Mutating a nanobody against acyl-coenzyme A thioesterase 13

The target is acyl-coenzyme A thioesterase 13: MLLFIPFLVIQMKLHSATPGKVVCEMKVEEEHTNRGGTLHGGLTATLVDVVSTAALLYTERAAPGVSVDMNITYTSAAKIGEDILITAQILKQGKTLAFATVDLTNKATGKLIAQGRHTKFLGN

The starting nanobody, numbered sequentially rather than by an antibody scheme: EVQLVESGGGVVQPGGSLRLSCAASGFTFSNHWMSWVRQAPGKGPEWVSSIFRDGLFVLYADSVKGRFTISRDNSKNTLYLQMNSLRPEDTALYYCAKEALFPPPGDYSSQGTLVTVSS

A model of the two together, with the target as the first chain:
Amino acid sequence: MLLFIPFLVIQMKLHSATPGKVVCEMKVEEEHTNRGGTLHGGLTATLVDVVSTAALLYTERAAPGVSVDMNITYTSAAKIGEDILITAQILKQGKTLAFATVDLTNKATGKLIAQGRHTKFLGN
Amino acid sequence: EVQLVESGGGVVQPGGSLRLSCAASGFTFSNHWMSWVRQAPGKGPEWVSSIFRDGLFVLYADSVKGRFTISRDNSKNTLYLQMNSLRPEDTALYYCAKEALFPPPGDYSSQGTLVTVSS
């Protein structure tokens, strides 16, 4: 499930990319957080979707697909001022389906914030 | 056929601003991630920025983040790049591209739009 965050444009920088693997970096700002000052879980889900799509587009088949299934395990908080890395990797890309993993980690410490699995339909 | 036409380039002083446009046709614009790529004289292509289909997520190269803003208008099939605080190293031919985070080196089908930042 993806949360709609109206009127917010999420800005990231590309940390690194190779075919089928993309690492993006985002600084957690106030607008990204719940009232407790930690990264909103809905935004985490959207980051999983967007960055796994970027990894899929960075393959030779370059198809954005549509989401079929997404599972997210939230393991720790990310706070205002922290830099996070969003690492998406294509585990398998067939003709019809693509399977990706996405890890959100604290850039400074390496601590896992969340881990996602994303299955996308590529069409025929 | 896919057509991308860039415009809005010119000569500006350091610290100045320009807004680039890219008119797209020949494909369903709203279904595709779009990018800006630049090529400075004597150098290979450099990815600048990308924008997701709905415009809610954007990526920037480290060299331009905080100074450039990518946007799109899906109703007009147009991609934009607002360039502020321009520096001499931003001097390049700027191209838009469909879904290219890793553009091939060499010639592009369009002429691009030239941005020159000089005193």
């Amino acid at each position: 499930m993806l949360l709609f965050i109206p009127f917010l444009v999420i800005q990231m920088k590309l940390h690194s990319a190779t075919p089928g693997k993309v690492v993006c970096e985002m600084k957690v700002e106030e607008e990204h957080t719940n009232r407790g000052g930690t990264l909103h879980g809905g935004l985490t889900a959207t980051l999983v979707d967007v960055v796994s799509t970027a990894a899929l587009l960075y393959t030779e088949r370059a198809a954005p697909g549509v989401s079929v299934d997404m599972n997210i395990t939230y393991t720790s908080a990310a706070k205002i001022g922290e830099d996070i890395l969003i690492t998406a990797q294509i585990l398998k890309q067939g003709k019809t389906l693509a399977f990706a993993t996405v890890d959100l980690t604290n850039k400074a410490t390496g601590k896992l914030i969340a881990q996602g699995r994303h299955t996308k339909f590529l069409g025929n | 056929e896919v057509q991308l036409v860039e415009s809005g380039g010119g000569v500006v002083q350091p610290g100045g601003s320009l807004r680039l446009s890219c008119a797209a046709s020949g494909f369903t614009f709203s279904n595709h991630w779009m990018s800006w790529v630049r090529q400075a004289p004597g150098k290979g292509p450099e990815w600048v920025s990308s924008i997701f289909r709905d415009g809610l997520f954007v990526l920037y190269a480290d060299s331009v983040k905080g100074r450039f803003t990518i946007s799109r208008d899906n109703s007009k099939n147009t991609l934009y790049l607002q360039m502020n605080s321009l520096r001499p190293e931003d001097t390049a031919l700027y191209y838009c591209a469909k879904e290219a985070l890793f553009p091939p080196p060499g010639d592009y089908s369009s002429q691009g739009t030239l941005v020159t930042v000089s005193s």

Every structure here, and every verdict on whether a mutation strengthens, weakens or maintains binding, is computed rather than measured.

1. The first mutant changes the binder's W to F at position 33 and V to T at position 58. Predicted affinity falls, and the starting design remains the running best. Originally, binder W33 rests on the target's helical T53, A54 and L57, while binder V58 touches target V9 and Q11 and forms backbone hydrogen bonds with strand residues I10 and M12. The mutant cannot be placed reliably, so neither the smaller ring nor the new hydroxyl can be singled out.

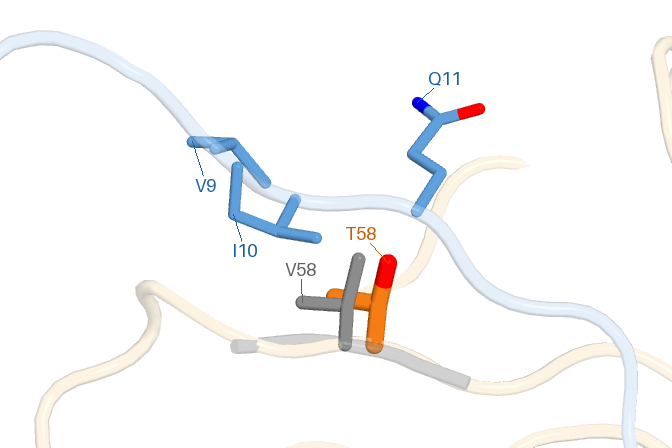
V to T at position 58, with the old side chain gray, the new one orange, and target V9, I10 and Q11 blue. Dashes in these pictures mark polar contacts in a single prediction; the text follows the consensus of the predictions, so the two can differ.

2. W to N at position 33, F to K at position 57 and E to F at position 99 are predicted to impair binding severely. No dependable complex emerges. In the running best, binder F57 lies against target I10, L43, T46, L47 and V50. Burying a charged lysine in this mostly nonpolar patch is probably costly, though the other mutations may contribute.

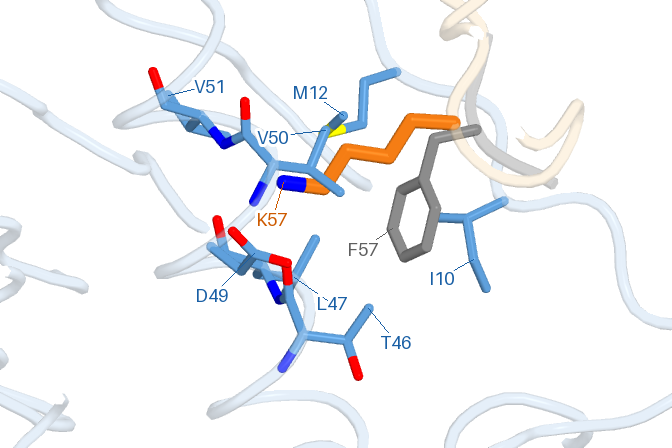
F to K at position 57, overlaid on the earlier pose, with nearby target residues including I10, T46, L47 and V50.

3. With F to M at position 57 and F to L at position 102, predicted affinity falls. Both replacements are hydrophobic, but they remove the binder's rings from the nonpolar patch and from beside target Y58, respectively. Shape may therefore matter as well as greasiness, although the mutant's position is too uncertain to show new contacts.

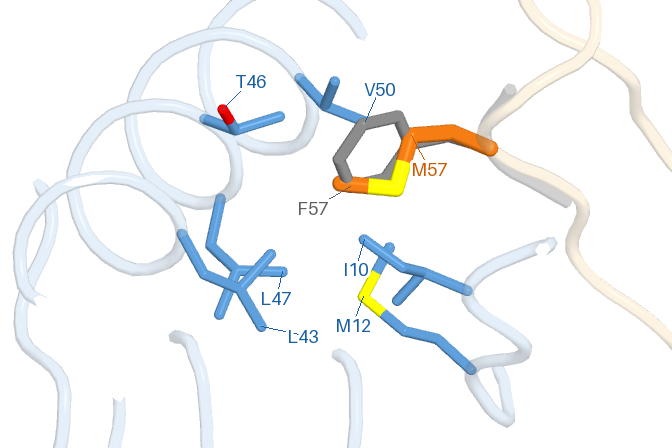
F to M at position 57, among target I10, M12, L43, T46, L47 and V50.

4. L to W at position 59 and E to F at position 99 leave predicted affinity about the same, and neither is kept. Binder W59 retains leucine's contacts with target M12 and C24 and adds V50. Binder E99 only grazes the target, and F99 finds no lasting partner. The binder shifts, gaining nonpolar contacts elsewhere while its D62 stops packing against target K13, so gains and losses may cancel.

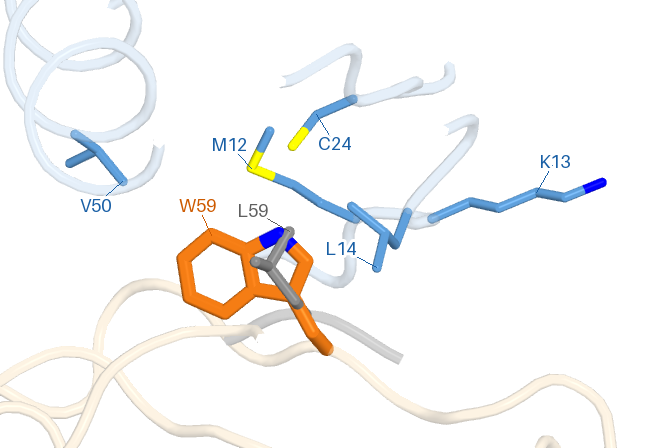
L to W at position 59, with target M12, K13, L14, C24 and V50.

5. Next come W to F at position 33 and L to F at position 101. Predicted binding is essentially unchanged, so the running best stands. Binder F33 keeps target L57 but gives up T53 and A54, whereas binder F101 extends from target A54 to Y58. Binder F52 also meets target V50. A larger side chain at one site may offset a smaller one at the other.

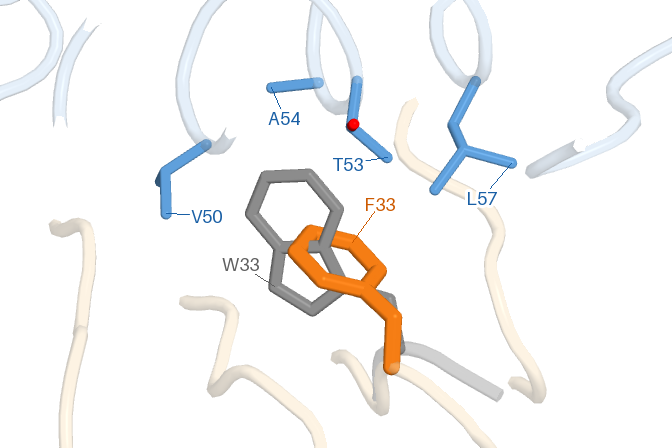
W to F at position 33, beside target V50, T53, A54 and L57.

6. Combining L to H at position 56 with F to D at position 57 is expected to reduce affinity sharply. The model finds no trustworthy arrangement. Binder L56 bonds to target I10 through its backbone, which histidine could also do. The likelier problem is aspartate, whose charge would have to shed water to occupy the nonpolar site of binder F57.

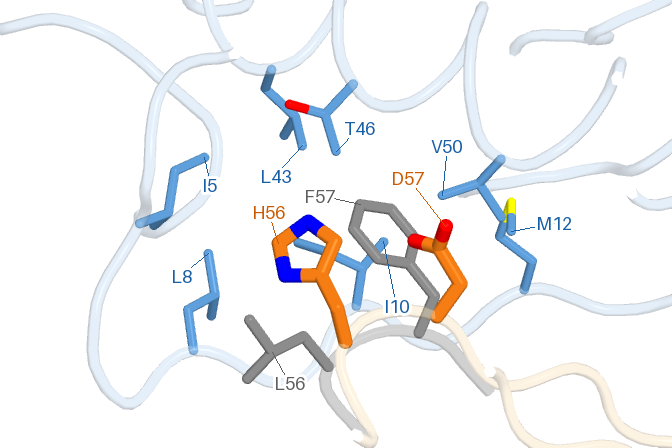
F to D at position 57 and L to H at position 56, overlaid on the earlier pose, near target L8, I10, L43 and V50.

7. N to Q at position 31 and G to R at position 55 make little difference to predicted affinity and are not retained. Binder N31 only brushes target P64, and Q31 has no steady contact. Binder residue 55 skims target V9 as either glycine or arginine. Both sites seem too peripheral for these changes to matter.

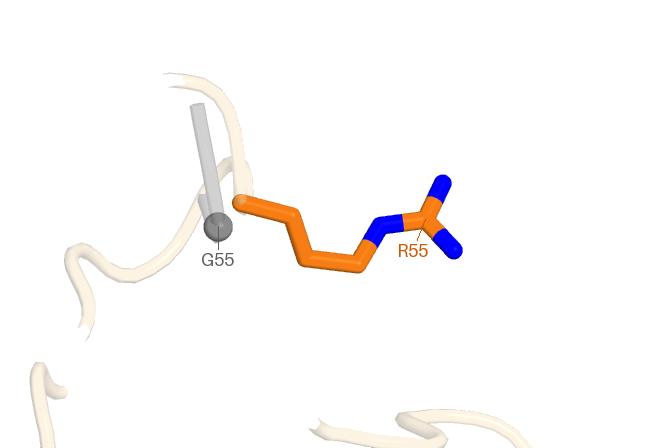
G to R at position 55, with no target residue near enough to draw.

8. This mutant carries W to F at position 33, L to D at position 56 and V to T at position 58. Predicted affinity falls steeply, and no reliable contacts can be assigned. It differs from mutant 1 only by the aspartate and fares worse, suggesting that a negative charge is unwelcome where the binder's backbone pairs with hydrophobic target I10.

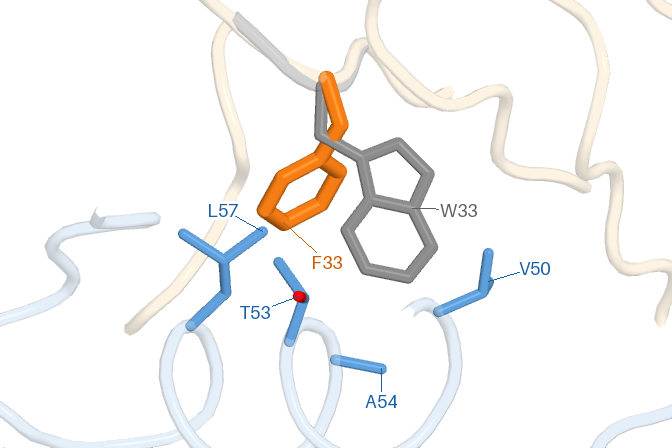
W to F at position 33, overlaid on the earlier pose, with target V50, T53, A54 and L57.

9. F to V at position 29 and L to F at position 101 are predicted to improve binding, and this mutant becomes the running best. Where binder L101 reaches only target A54, F101 spreads across L14, A54, L57 and Y58. Binder F52 gains target V50, and binder L59 gains target K13 and L14. Residue 29 has no stable target contact in either form, so the broad ring at 101 is the likelier cause, though it is not tested alone.

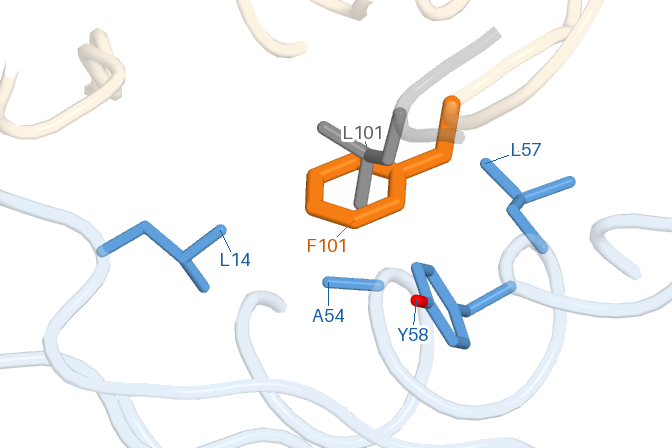
L to F at position 101, with target L14, A54, L57 and Y58.

10. With F to Y at position 57, V to I at position 58 and L to Y at position 59, predicted affinity falls far below the running best. The mutant has no credible placement. Binder F57 faces the nonpolar patch, and binder L59 lies on target M12, K13, L14 and C24. Tyrosines might bury unpaired hydroxyls there, but their effects cannot be separated from that of isoleucine.

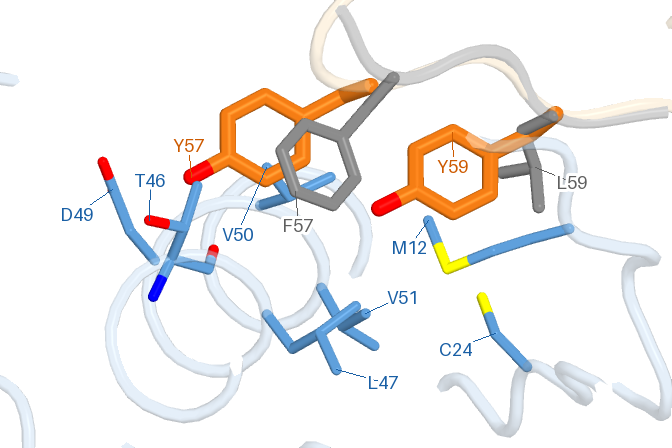
F to Y at position 57 and L to Y at position 59, overlaid on the earlier pose, near target M12, C24, L47 and V50.

11. L to I at position 56 and L to I at position 59 are expected to enhance affinity greatly, and both join the running best. Binder residue 56 keeps its backbone bond to target I10 and now packs against I10 instead of F7. Binder I59 holds target M12, L14 and C24 but releases K13, while binder F101 gains target V22. Isoleucine branches near the backbone and favors extended strands, which may suit this pairing at one or both sites.

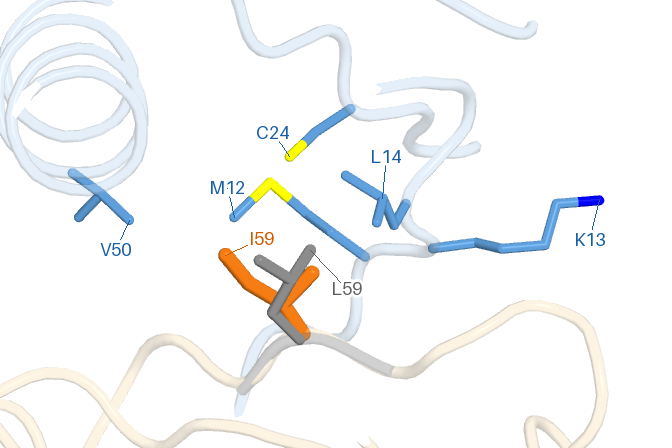
L to I at position 59, with target M12, K13, L14, C24 and V50.

12. After E to Q at position 99 and F to V at position 101, predicted affinity falls sharply. Binder F101 covers target L14, V22, L57 and Y58, whereas valine reaches only L57, apparently too short to span this surface. Binder residue 99 also loosens from target P64, and binder R53 loses a salt bridge with target D49, so the cost may be shared.

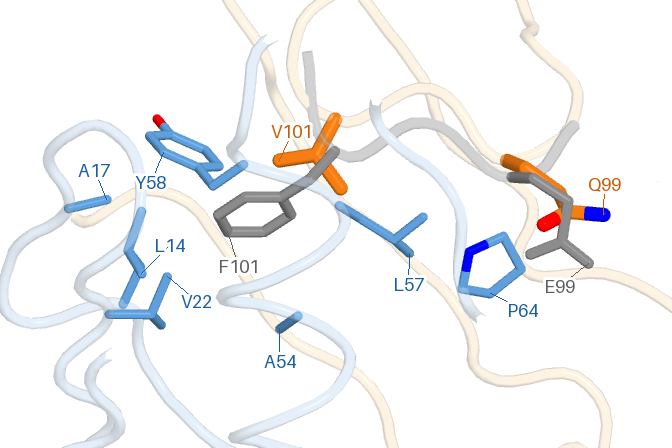
F to V at position 101 and E to Q at position 99, near target L14, V22, L57, Y58 and P64.

13. I to L at position 56 and F to L at position 57 are predicted to impair binding heavily. Binder residue 56 keeps its backbone bond but no longer packs against target I10. Leucine at 57 still touches target I10, M12, T46 and V50, yet misses L43 and L47. It probably underfills the site, although the reversal at 56 may also hurt.

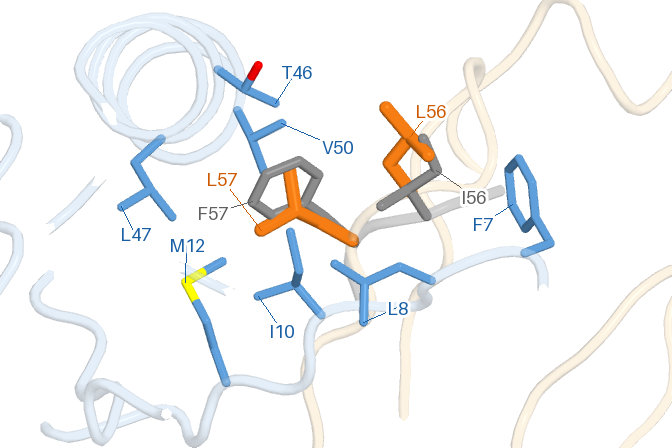
F to L at position 57 and I to L at position 56, near target I10, M12, T46, L47 and V50.

14. The next mutant has F to Q at position 52 and G to V at position 55. Predicted affinity falls a long way. Binder F52 lies against target V50 and T53, while glutamine scarcely reaches V50, and binder R53, I56 and F101 lose contacts too. Since residue 55 remains marginal, exchanging the ring for a polar side chain seems the better explanation.

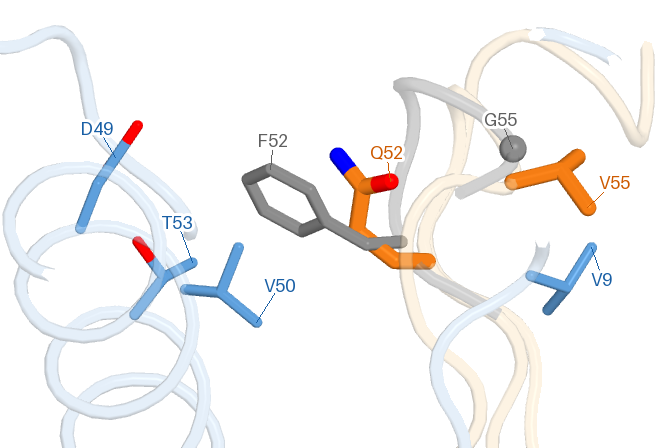
F to Q at position 52 and G to V at position 55, with target V9, D49, V50 and T53.

15. F to H at position 52, I to M at position 56 and F to R at position 57 are expected to reduce affinity drastically. The complex cannot be modelled with confidence. All three original side chains pack against the target, and arginine, like lysine and aspartate before it, plausibly fits poorly among target I10, L43, L47 and V50.

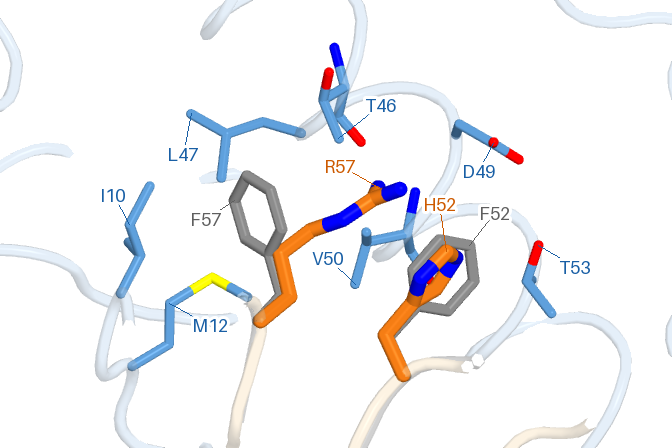
F to R at position 57 and F to H at position 52, overlaid on the earlier pose, near target I10, L47, V50 and T53.

16. With R to L at position 53, I to Y at position 56 and I to V at position 59, predicted affinity falls steeply. Binder residue 53 trades its salt bridge with target D49 for glancing contacts, though it also sheds a like charge near target K120. Binder Y56 keeps only the backbone bond to target I10, and the shorter V59 gains target K13 but loses C24. Any of these losses could contribute.

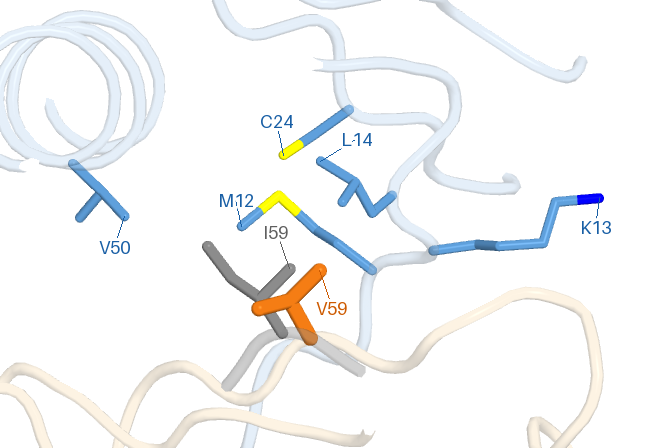
I to V at position 59, with target M12, K13, L14, C24 and V50.

17. W to F at position 33, V to H at position 58 and I to L at position 59 are predicted to improve binding, giving a new running best. Binder H58 preserves the backbone bonds to target I10 and M12 but leaves Q11, which binder K65 picks up. Binder L59 regains target K13. However, binder F33 touches only target L57, binder F101 loses target L14, and the salt bridge to target D49 disappears. The contacts do not readily explain the improvement.

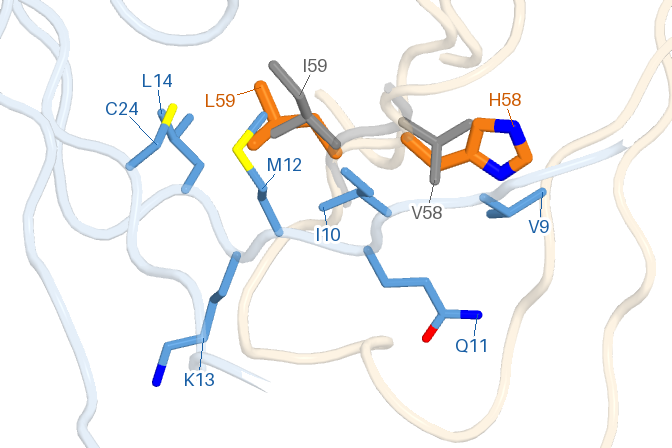
I to L at position 59 and V to H at position 58, with target V9 through L14 and C24.

18. I to R at position 56 and F to L at position 101 are expected to reduce affinity greatly, and neither is kept. Binder R56 retains target L8 and the backbone bond to I10, but stops packing against I10. Binder L101 keeps target Y58 while losing A54 and L57. Thinner hydrophobic packing at both sites is the probable cause.

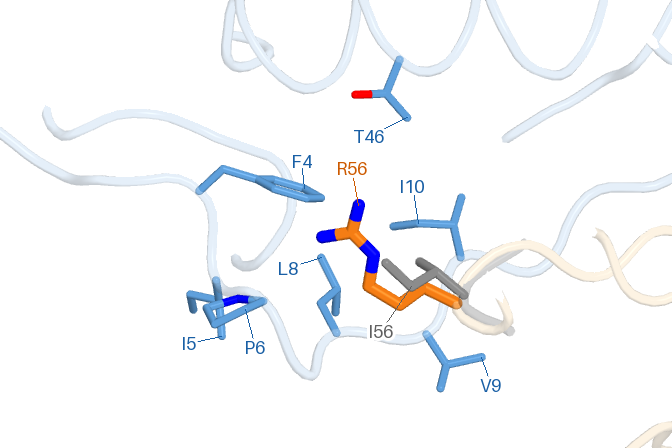
I to R at position 56, with nearby target residues including L8, V9, I10 and T46.

The overall best is mutant 17: EVQLVESGGGVVQPGGSLRLSCAASGFTVSNHFMSWVRQAPGKGPEWVSSIFRDGIFHLYADSVKGRFTISRDNSKNTLYLQMNSLRPEDTALYYCAKEAFFPPPGDYSSQGTLVTVSS

Its predicted affinity is far above that of the start, and its interface is modelled with confidence. It carries F to V at position 29, W to F at position 33, L to I at position 56, V to H at position 58 and L to F at position 101.

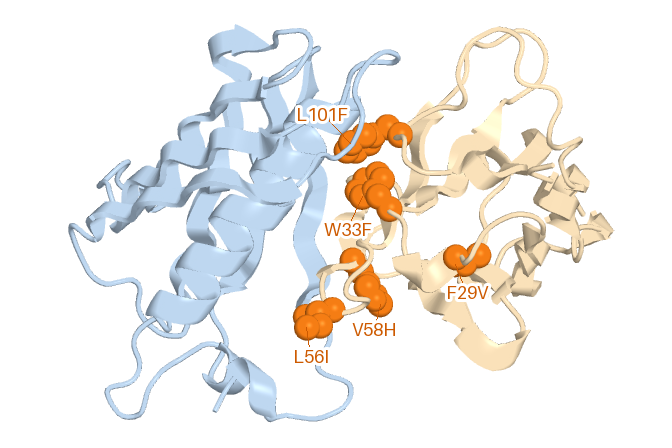
The final complex, with the target pale blue, the binder pale orange and side chains that differ from the start as orange spheres.

The predictions favor a binder whose residues 56, 58 and 60 pair through the backbone with target I10, M12 and L14, with hydrophobic side chains covering the neighboring surface. Phenylalanine at binder position 57 appears central, bridging that strand and the helical L43, T46, L47 and V50. Every mutant replacing it fares worse, although each carries other mutations too. Beside it, the favored binder has isoleucine at 56 against target I10, and leucine or isoleucine at 59, long enough to reach target C24.

Phenylalanines are also favored at binder position 52, against target V50 and A54, and at 101, against target A54, L57 and Y58. Binder W47 on target L14 and the salt bridge from binder D62 to target K13 are present at both start and finish, but neither is mutated. Binder position 33 can accommodate tryptophan or phenylalanine, and 58 valine or histidine. The predictions argue against charges at 56 or 57, a polar replacement at 52, and smaller aliphatic side chains in place of the rings at 57 and 101.